# A nanobody on the helical face of an HPt domain protein

A methionine, flexible and nonpolar, sits on a helix of the target with a tyrosine beside it and a phenylalanine one turn away. The target is an HPt domain-containing protein from Sphingobacterium, and the binder is a nanobody of 123 residues.

Target sequence: MPYKIINPDIIKKSMMGNPSLVKQFVEMYLEQSPIDFQALLSGMNNGDKKVIRDSAHHIKPTMQYIGASTLSTAFQELENMGRDELEMDIINTKFQELKLNFELMLEELRSFIIENDKDIK

Starting nanobody: EVQLVESGGGVVQPGGSLRLSCAASGFTSGPYAMYWYRQAAGIERELIASISPGGRIDYVDSVKGRFTISRDNSENTMYLQMNSLRAEDTGLYYCASLFWDYGDDSRSVYYYWGQGTLVTVSS

Here is the predicted structure of the unmutated complex.
Amino acid sequence: MPYKIINPDIIKKSMMGNPSLVKQFVEMYLEQSPIDFQALLSGMNNGDKKVIRDSAHHIKPTMQYIGASTLSTAFQELENMGRDELEMDIINTKFQELKLNFELMLEELRSFIIENDKDIK
Amino acid sequence: EVQLVESGGGVVQPGGSLRLSCAASGFTSGPYAMYWYRQAAGIERELIASISPGGRIDYVDSVKGRFTISRDNSENTMYLQMNSLRAEDTGLYYCASLFWDYGDDSRSVYYYWGQGTLVTVSS
Repeated sequence: MPYKIINPDIIKKSMMGNPSLVKQFVEMYLEQSPIDFQALLSGMNNGDKKVIRDSAHHIKPTMQYIGASTLSTAFQELENMGRDELEMDIINTKFQELKLNFELMLEELRSFIIENDKDIK
Repeated sequence: EVQLVESGGGVVQPGGSLRLSCAASGFTSGPYAMYWYRQAAGIERELIASISPGGRIDYVDSVKGRFTISRDNSENTMYLQMNSLRAEDTGLYYCASLFWDYGDDSRSVYYYWGQGTLVTVSS
């Protein structure tokens, strides 16, 4: 089944092809990435462009471990918008698209962990 | 840098108990999960117990009811209490950690292994 956001081959390579390590990583990612996203959401709710910039900056590298290049690019753009202090209407338009893709990423990771569990002894 | 050091291994008779420790150092900030693995001679390492950053604990069926994982956050130490030990529990026991580094400028994910502590269950 093709994934739109994540890249299973990159996840597997990051964990040396070991399905048990892949499971451990994805479980931790599913627990922690929404927490990181809440900091960004708080910045959006308060119109705090420094928090938006900093939160997007912090989340962006974690997208590389799951091969989510589209989200990595979107977080970079959001970081730039916060840094350049664009109007919140413009920032929010980008954020809403990014949020949908972030939620899809989480669903894809849940599906991937079920598929990966078939390879665990 | 993060270091994991296991201790508490030794020789014990069947039915006996041991308590393993895994002392962690070098974590800066961020959540981490901890794991116990064991490796019998000629077999791949197998995951036997885990504790997530949020405290969710899982065991494989072969150790459920006999082994208890716990963590002392004030000492950055994880424990494995092993009761009702059997000959098939003999092996090298490793702790491992998956660390989500919340350092100042970036997020990185690291996986660390200890060197292992030997448990021998024999008559």

All structures and effects on binding described here are computed predictions, not laboratory measurements. Residues are numbered sequentially along each chain, without an antibody numbering scheme. Each round makes one mutation in the parent, meaning the best design so far. The starting nanobody has no reliably predicted position on the target.

## Round 1: R107S

R107S versus the parent: stronger predicted binding. With serine at this CDR3 position the nanobody takes up a defined pose, in which backbone hydrogen bonding links residue 107 to target Q64 and Y65. Since these are backbone contacts, the gain may owe more to removing a long, charged arginine than to adding a hydroxyl. R107S is carried forward.

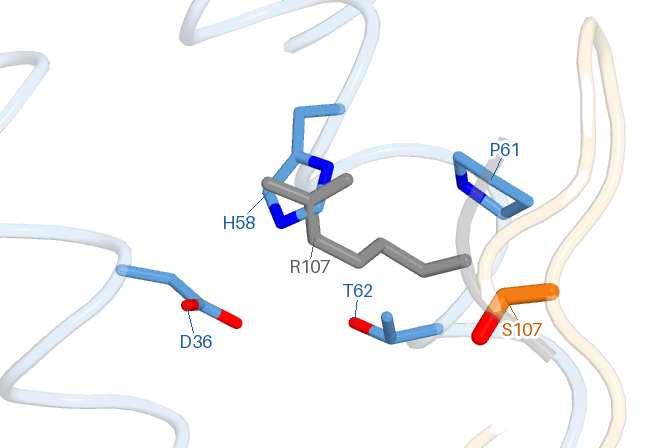
R107S is shown with the old side chain in gray, the new one in orange, and target D36, H58, P61 and T62 in blue. Each close-up shows one of several predicted models, with close polar atoms joined by dashes; some don't hold up in repeat predictions, and the text doesn't count them.

## Round 2: A33K

For binding to the target, A33K is predicted to be very harmful. In the parent, A33 of CDR1 just grazes target M28, whereas the lysine variant cannot be placed with confidence. A long, charged side chain probably finds neither room nor a partner beside the methionine. The parent keeps A33.

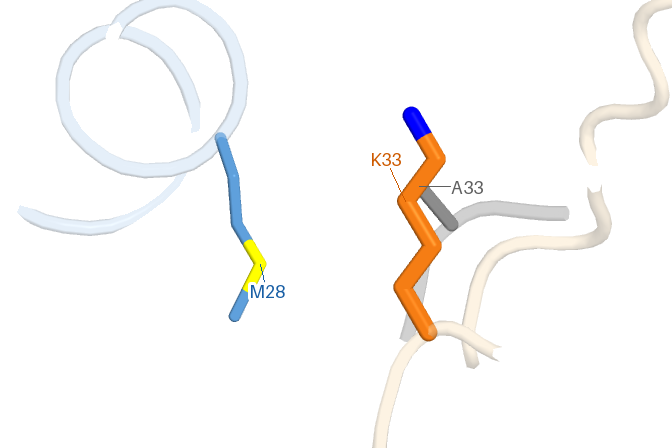
A33K is shown beside target M28.

## Round 3: L98A

The L98A variant is dropped, as it is expected to bind far worse. L98 of CDR3 rests against target Q24, F25 and M28, which span about a turn of helix. With alanine, no dependable pose remains. A methyl group is presumably too short to cover the surface that the branched leucine reaches.

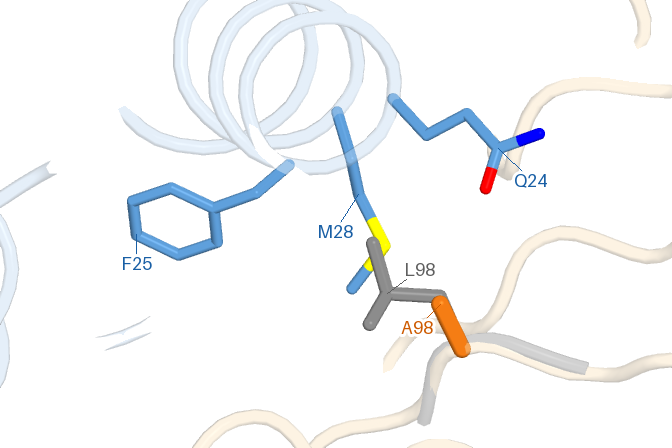
L98A is laid onto the parent's pose, with target Q24, F25 and M28.

## Round 4: Y35S

With Y35S, the modelled binder is likely on par with the parent. Y35 of CDR1 lies against target Q24, and serine replaces that packing with a hydrogen bond to the same residue. Elsewhere, binder L47 gains contact with target S20, while binder D58 comes close to the similarly charged target E27. These gains and costs may cancel. Y35 stays.

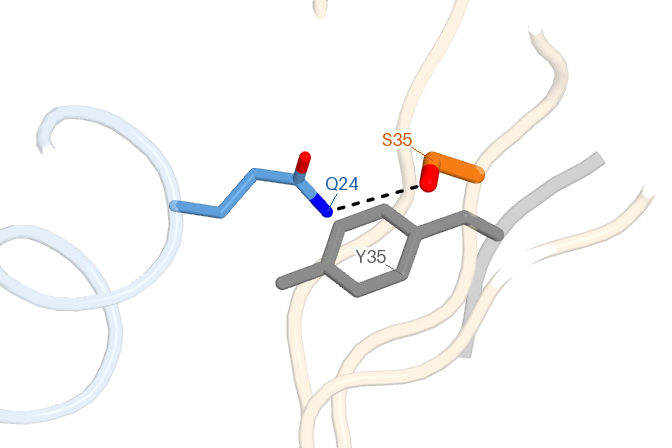
Y35S is shown beside target Q24.

## Round 5: D105I

D105I greatly weakens predicted affinity for the target. In the parent, D105 of CDR3 only brushes target H57 and P61, yet isoleucine leaves the complex without a settled arrangement. Such light contacts do not explain so large a loss, although the aspartate might help to shape the loop. The mutation is discarded.

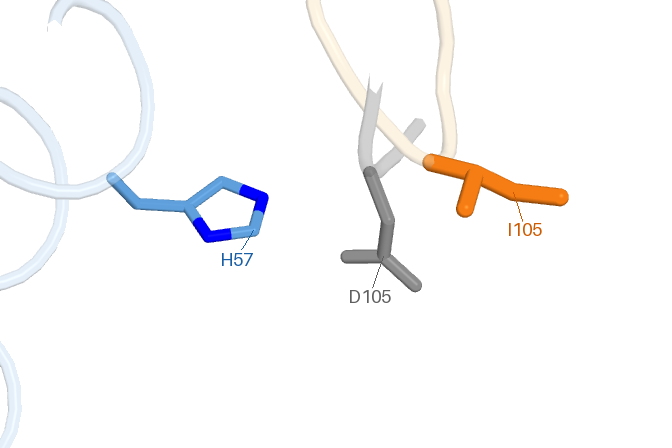
D105I is shown beside target H57.

## Round 6: Y35F

Y35F versus the parent: weaker computed binding. Phenylalanine retains the ring that lies against target Q24, but the pose becomes uncertain. Serine, which has a hydroxyl and no ring, is tolerated at this CDR1 position, so the two variants together suggest that a polar group matters more here than aromatic bulk. The parent is unchanged.

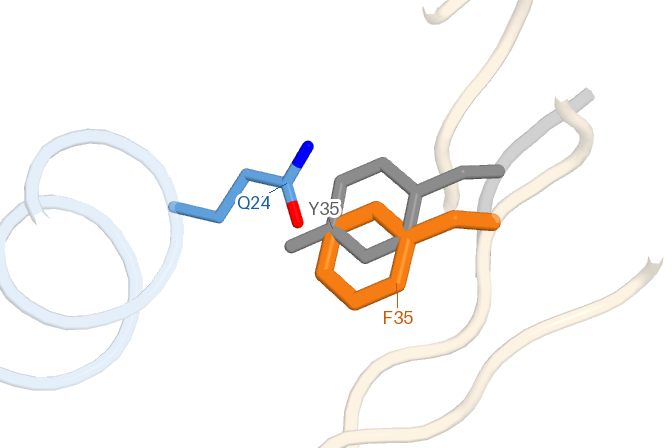
Y35F is shown with target Q24.

## Round 7: L98D

For modelled binding, L98D is severely harmful. The CDR3 leucine's packing against target Q24, F25 and M28 gives way to an unresolved interface. Aspartate is branched like leucine, but burying its carboxylate against phenylalanine and methionine would probably strip away water with little in return. L98 is retained.

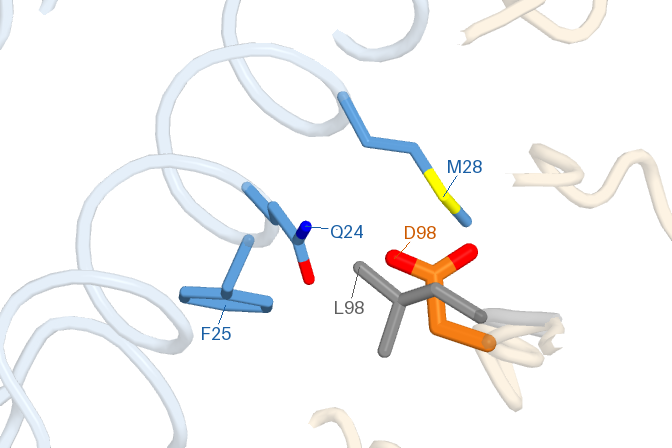
L98D is laid onto the parent's pose, with target Q24, F25 and M28.

## Round 8: L98S

The L98S variant is set aside, with far worse predicted binding. Where leucine covers target Q24, F25 and M28, serine yields no trustworthy pose. Alanine, aspartate and serine differ in charge and polarity but all lack leucine's nonpolar bulk, which is the likeliest common cause of their results.

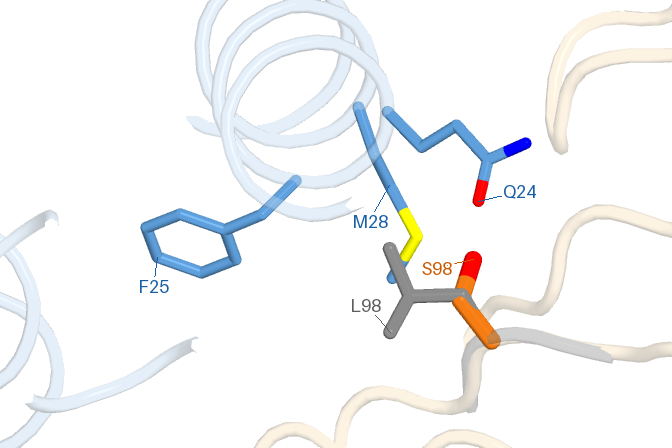
L98S is overlaid on the parent's pose, next to target Q24, F25 and M28.

## Round 9: S52N

With S52N, the binder is predicted to be much looser than the parent. S52 of CDR2 forms a hydrogen bond to target E31, and the asparagine variant has no clear placement. An amide can also donate hydrogen bonds, so the loss suggests that this contact depends on serine's short reach and geometry. S52 stays.

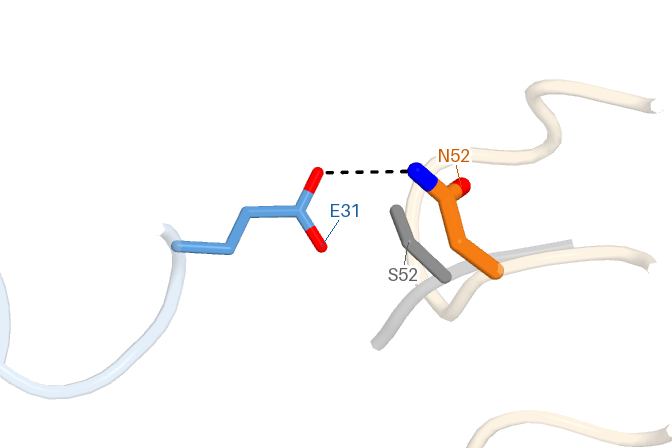
S52N is shown beside target E31.

## Round 10: G54K

G54K sharply lowers the expected affinity. G54 of CDR2 makes a backbone hydrogen bond to target E31. Although lysine could in principle pair with that glutamate, no convincing complex emerges. Glycine allows close approach and unusual backbone angles, and the loop may need either to present its backbone to the target. The glycine is kept.

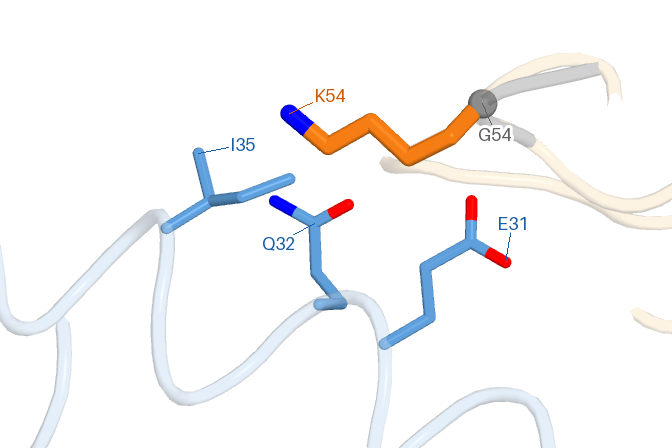
G54K is laid onto the parent's pose, with target E31, Q32 and I35.

## Round 11: Y102D

Y102D versus the parent: far weaker predicted binding. Y102 of CDR3 hydrogen bonds to target D36 and leans on target H58, whereas the aspartate variant finds no reliable fit. The mutation removes the ring and puts a negative charge in place of a donor facing an acidic residue. Either change could account for the loss, and Y102 remains.

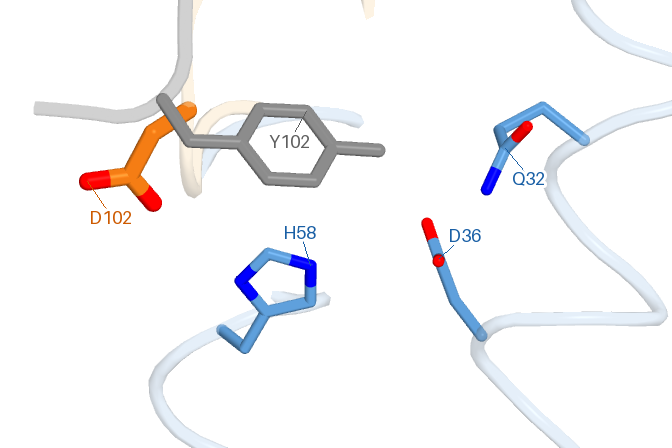
Y102D is laid onto the parent's pose, with target Q32, D36 and H58.

## Round 12: P53L

For computed binding, P53L is highly damaging. P53 of CDR2 sits against target M28, and with leucine the nanobody's position is no longer well defined. Nonpolar character alone appears insufficient. The compact proline may fit better, or may hold its neighbours S52 and G54 in line with target E31. The parent keeps P53.

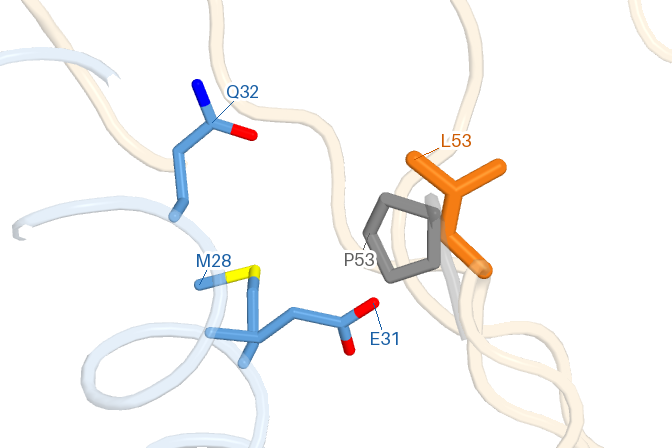
P53L is shown with target M28, E31 and Q32.

## Round 13: W100D

The W100D variant is dropped, since it is modelled as binding far worse. W100 of CDR3 spreads its indole across target M28, Y29 and T62, and aspartate leaves no credible pose. As at binder position 98, a small charged group seems a poor substitute for a broad nonpolar surface.

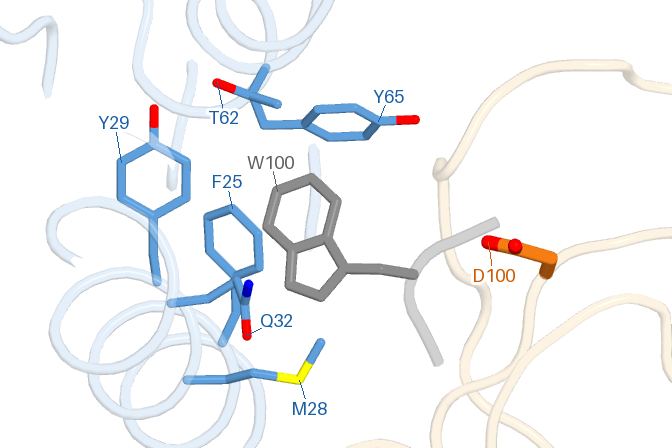
W100D is laid onto the parent's pose, with target F25, M28, Y29, Q32, T62 and Y65.

## Round 14: S107F

With S107F, the binder is predicted to be much tighter than the parent. In place of serine's backbone hydrogen bonding to target Q64 and Y65, phenylalanine packs against target P61, T62 and Y65. Elsewhere, binder P31 gains contact with target M28, and binder W100 loses contact with target T62.

Proline and tyrosine rings are good partners for an aromatic side chain, so the gain plausibly comes from covering them. Serine is too small to do so, and arginine brings a charge along with its bulk. S107F becomes the parent.

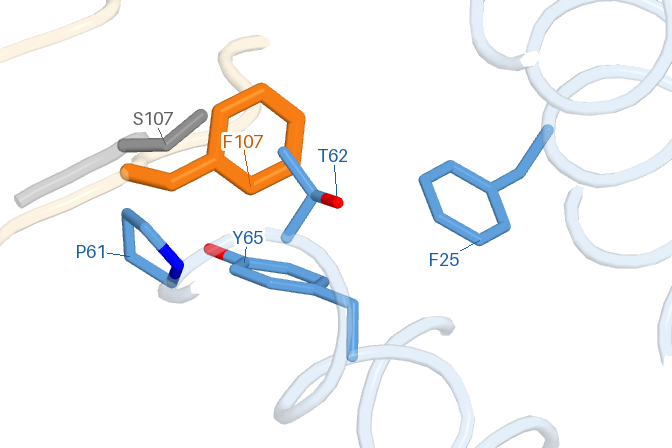
S107F is shown with target F25, P61, T62 and Y65.

## Round 15: W100F

W100F improves predicted affinity for the target. In the parent that now carries F107, W100 touches target F25, M28, Y29 and Q32, and phenylalanine keeps the same partners. Nearby, binder Y102 gains packing against target D36.

The contacts at position 100 do not by themselves explain the improvement. The smaller ring may let CDR3 settle more closely while preserving the nonpolar surface that aspartate lacks. W100F is carried forward.

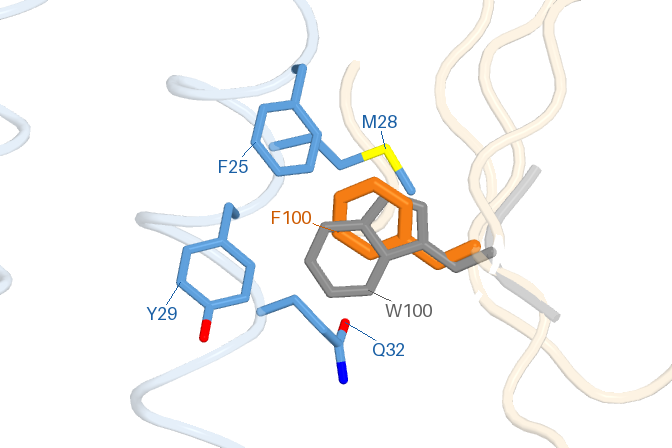
W100F is shown with target F25, M28, Y29 and Q32.

## The design with W100F and R107F

The best design differs from the start by W100F and R107F, the latter reached by way of serine. It is predicted to bind far better than the start, and its interface is modelled with confidence.

Final nanobody: EVQLVESGGGVVQPGGSLRLSCAASGFTSGPYAMYWYRQAAGIERELIASISPGGRIDYVDSVKGRFTISRDNSENTMYLQMNSLRAEDTGLYYCASLFFDYGDDSFSVYYYWGQGTLVTVSS

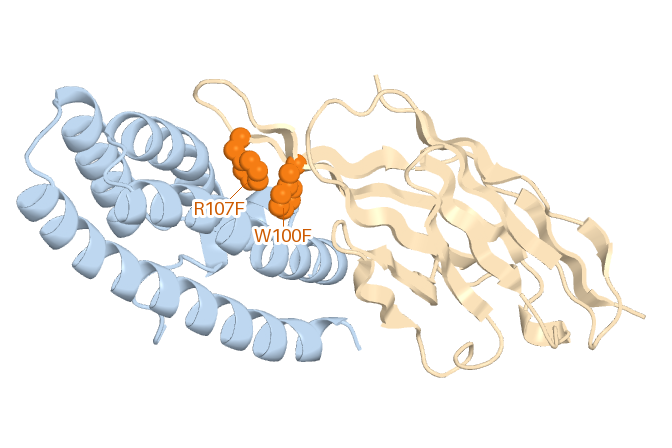
The whole final complex is shown with the target in pale blue, the binder in pale orange, and the side chains that differ from the start as orange spheres.

## What this target wants from a binder

The predictions favor nonpolar cover over target M28 and its neighbours F25 and Y29. CDR3 supplies it with leucine at 98 and an aromatic ring at 100, where phenylalanine outranks tryptophan in the presence of F107. Binder P31 and P53 also close in on the methionine. The adjoining patch of target P61, T62 and Y65 favors phenylalanine at binder position 107 over serine or arginine.

Around this core, the models favor well-placed hydrogen bonds. Binder S52 and the backbone of G54 engage target E31, while binder Y102 reaches target D36 and rests on target H58. At binder position 35, next to target Q24, tyrosine and serine serve about equally. Binder Y37 and Y111 also hydrogen bond to that glutamine, and binder V109 lies against target M15, F25 and Y65, though no mutation tests these positions.

The predictions argue against small or charged replacements for binder L98, aspartate at 100 or 102, and phenylalanine at 35. They also disfavor the larger side chains tried at A33, S52, P53 and G54, as well as isoleucine in place of D105. A light contact, as at A33 or D105, is no assurance that a position is free to change.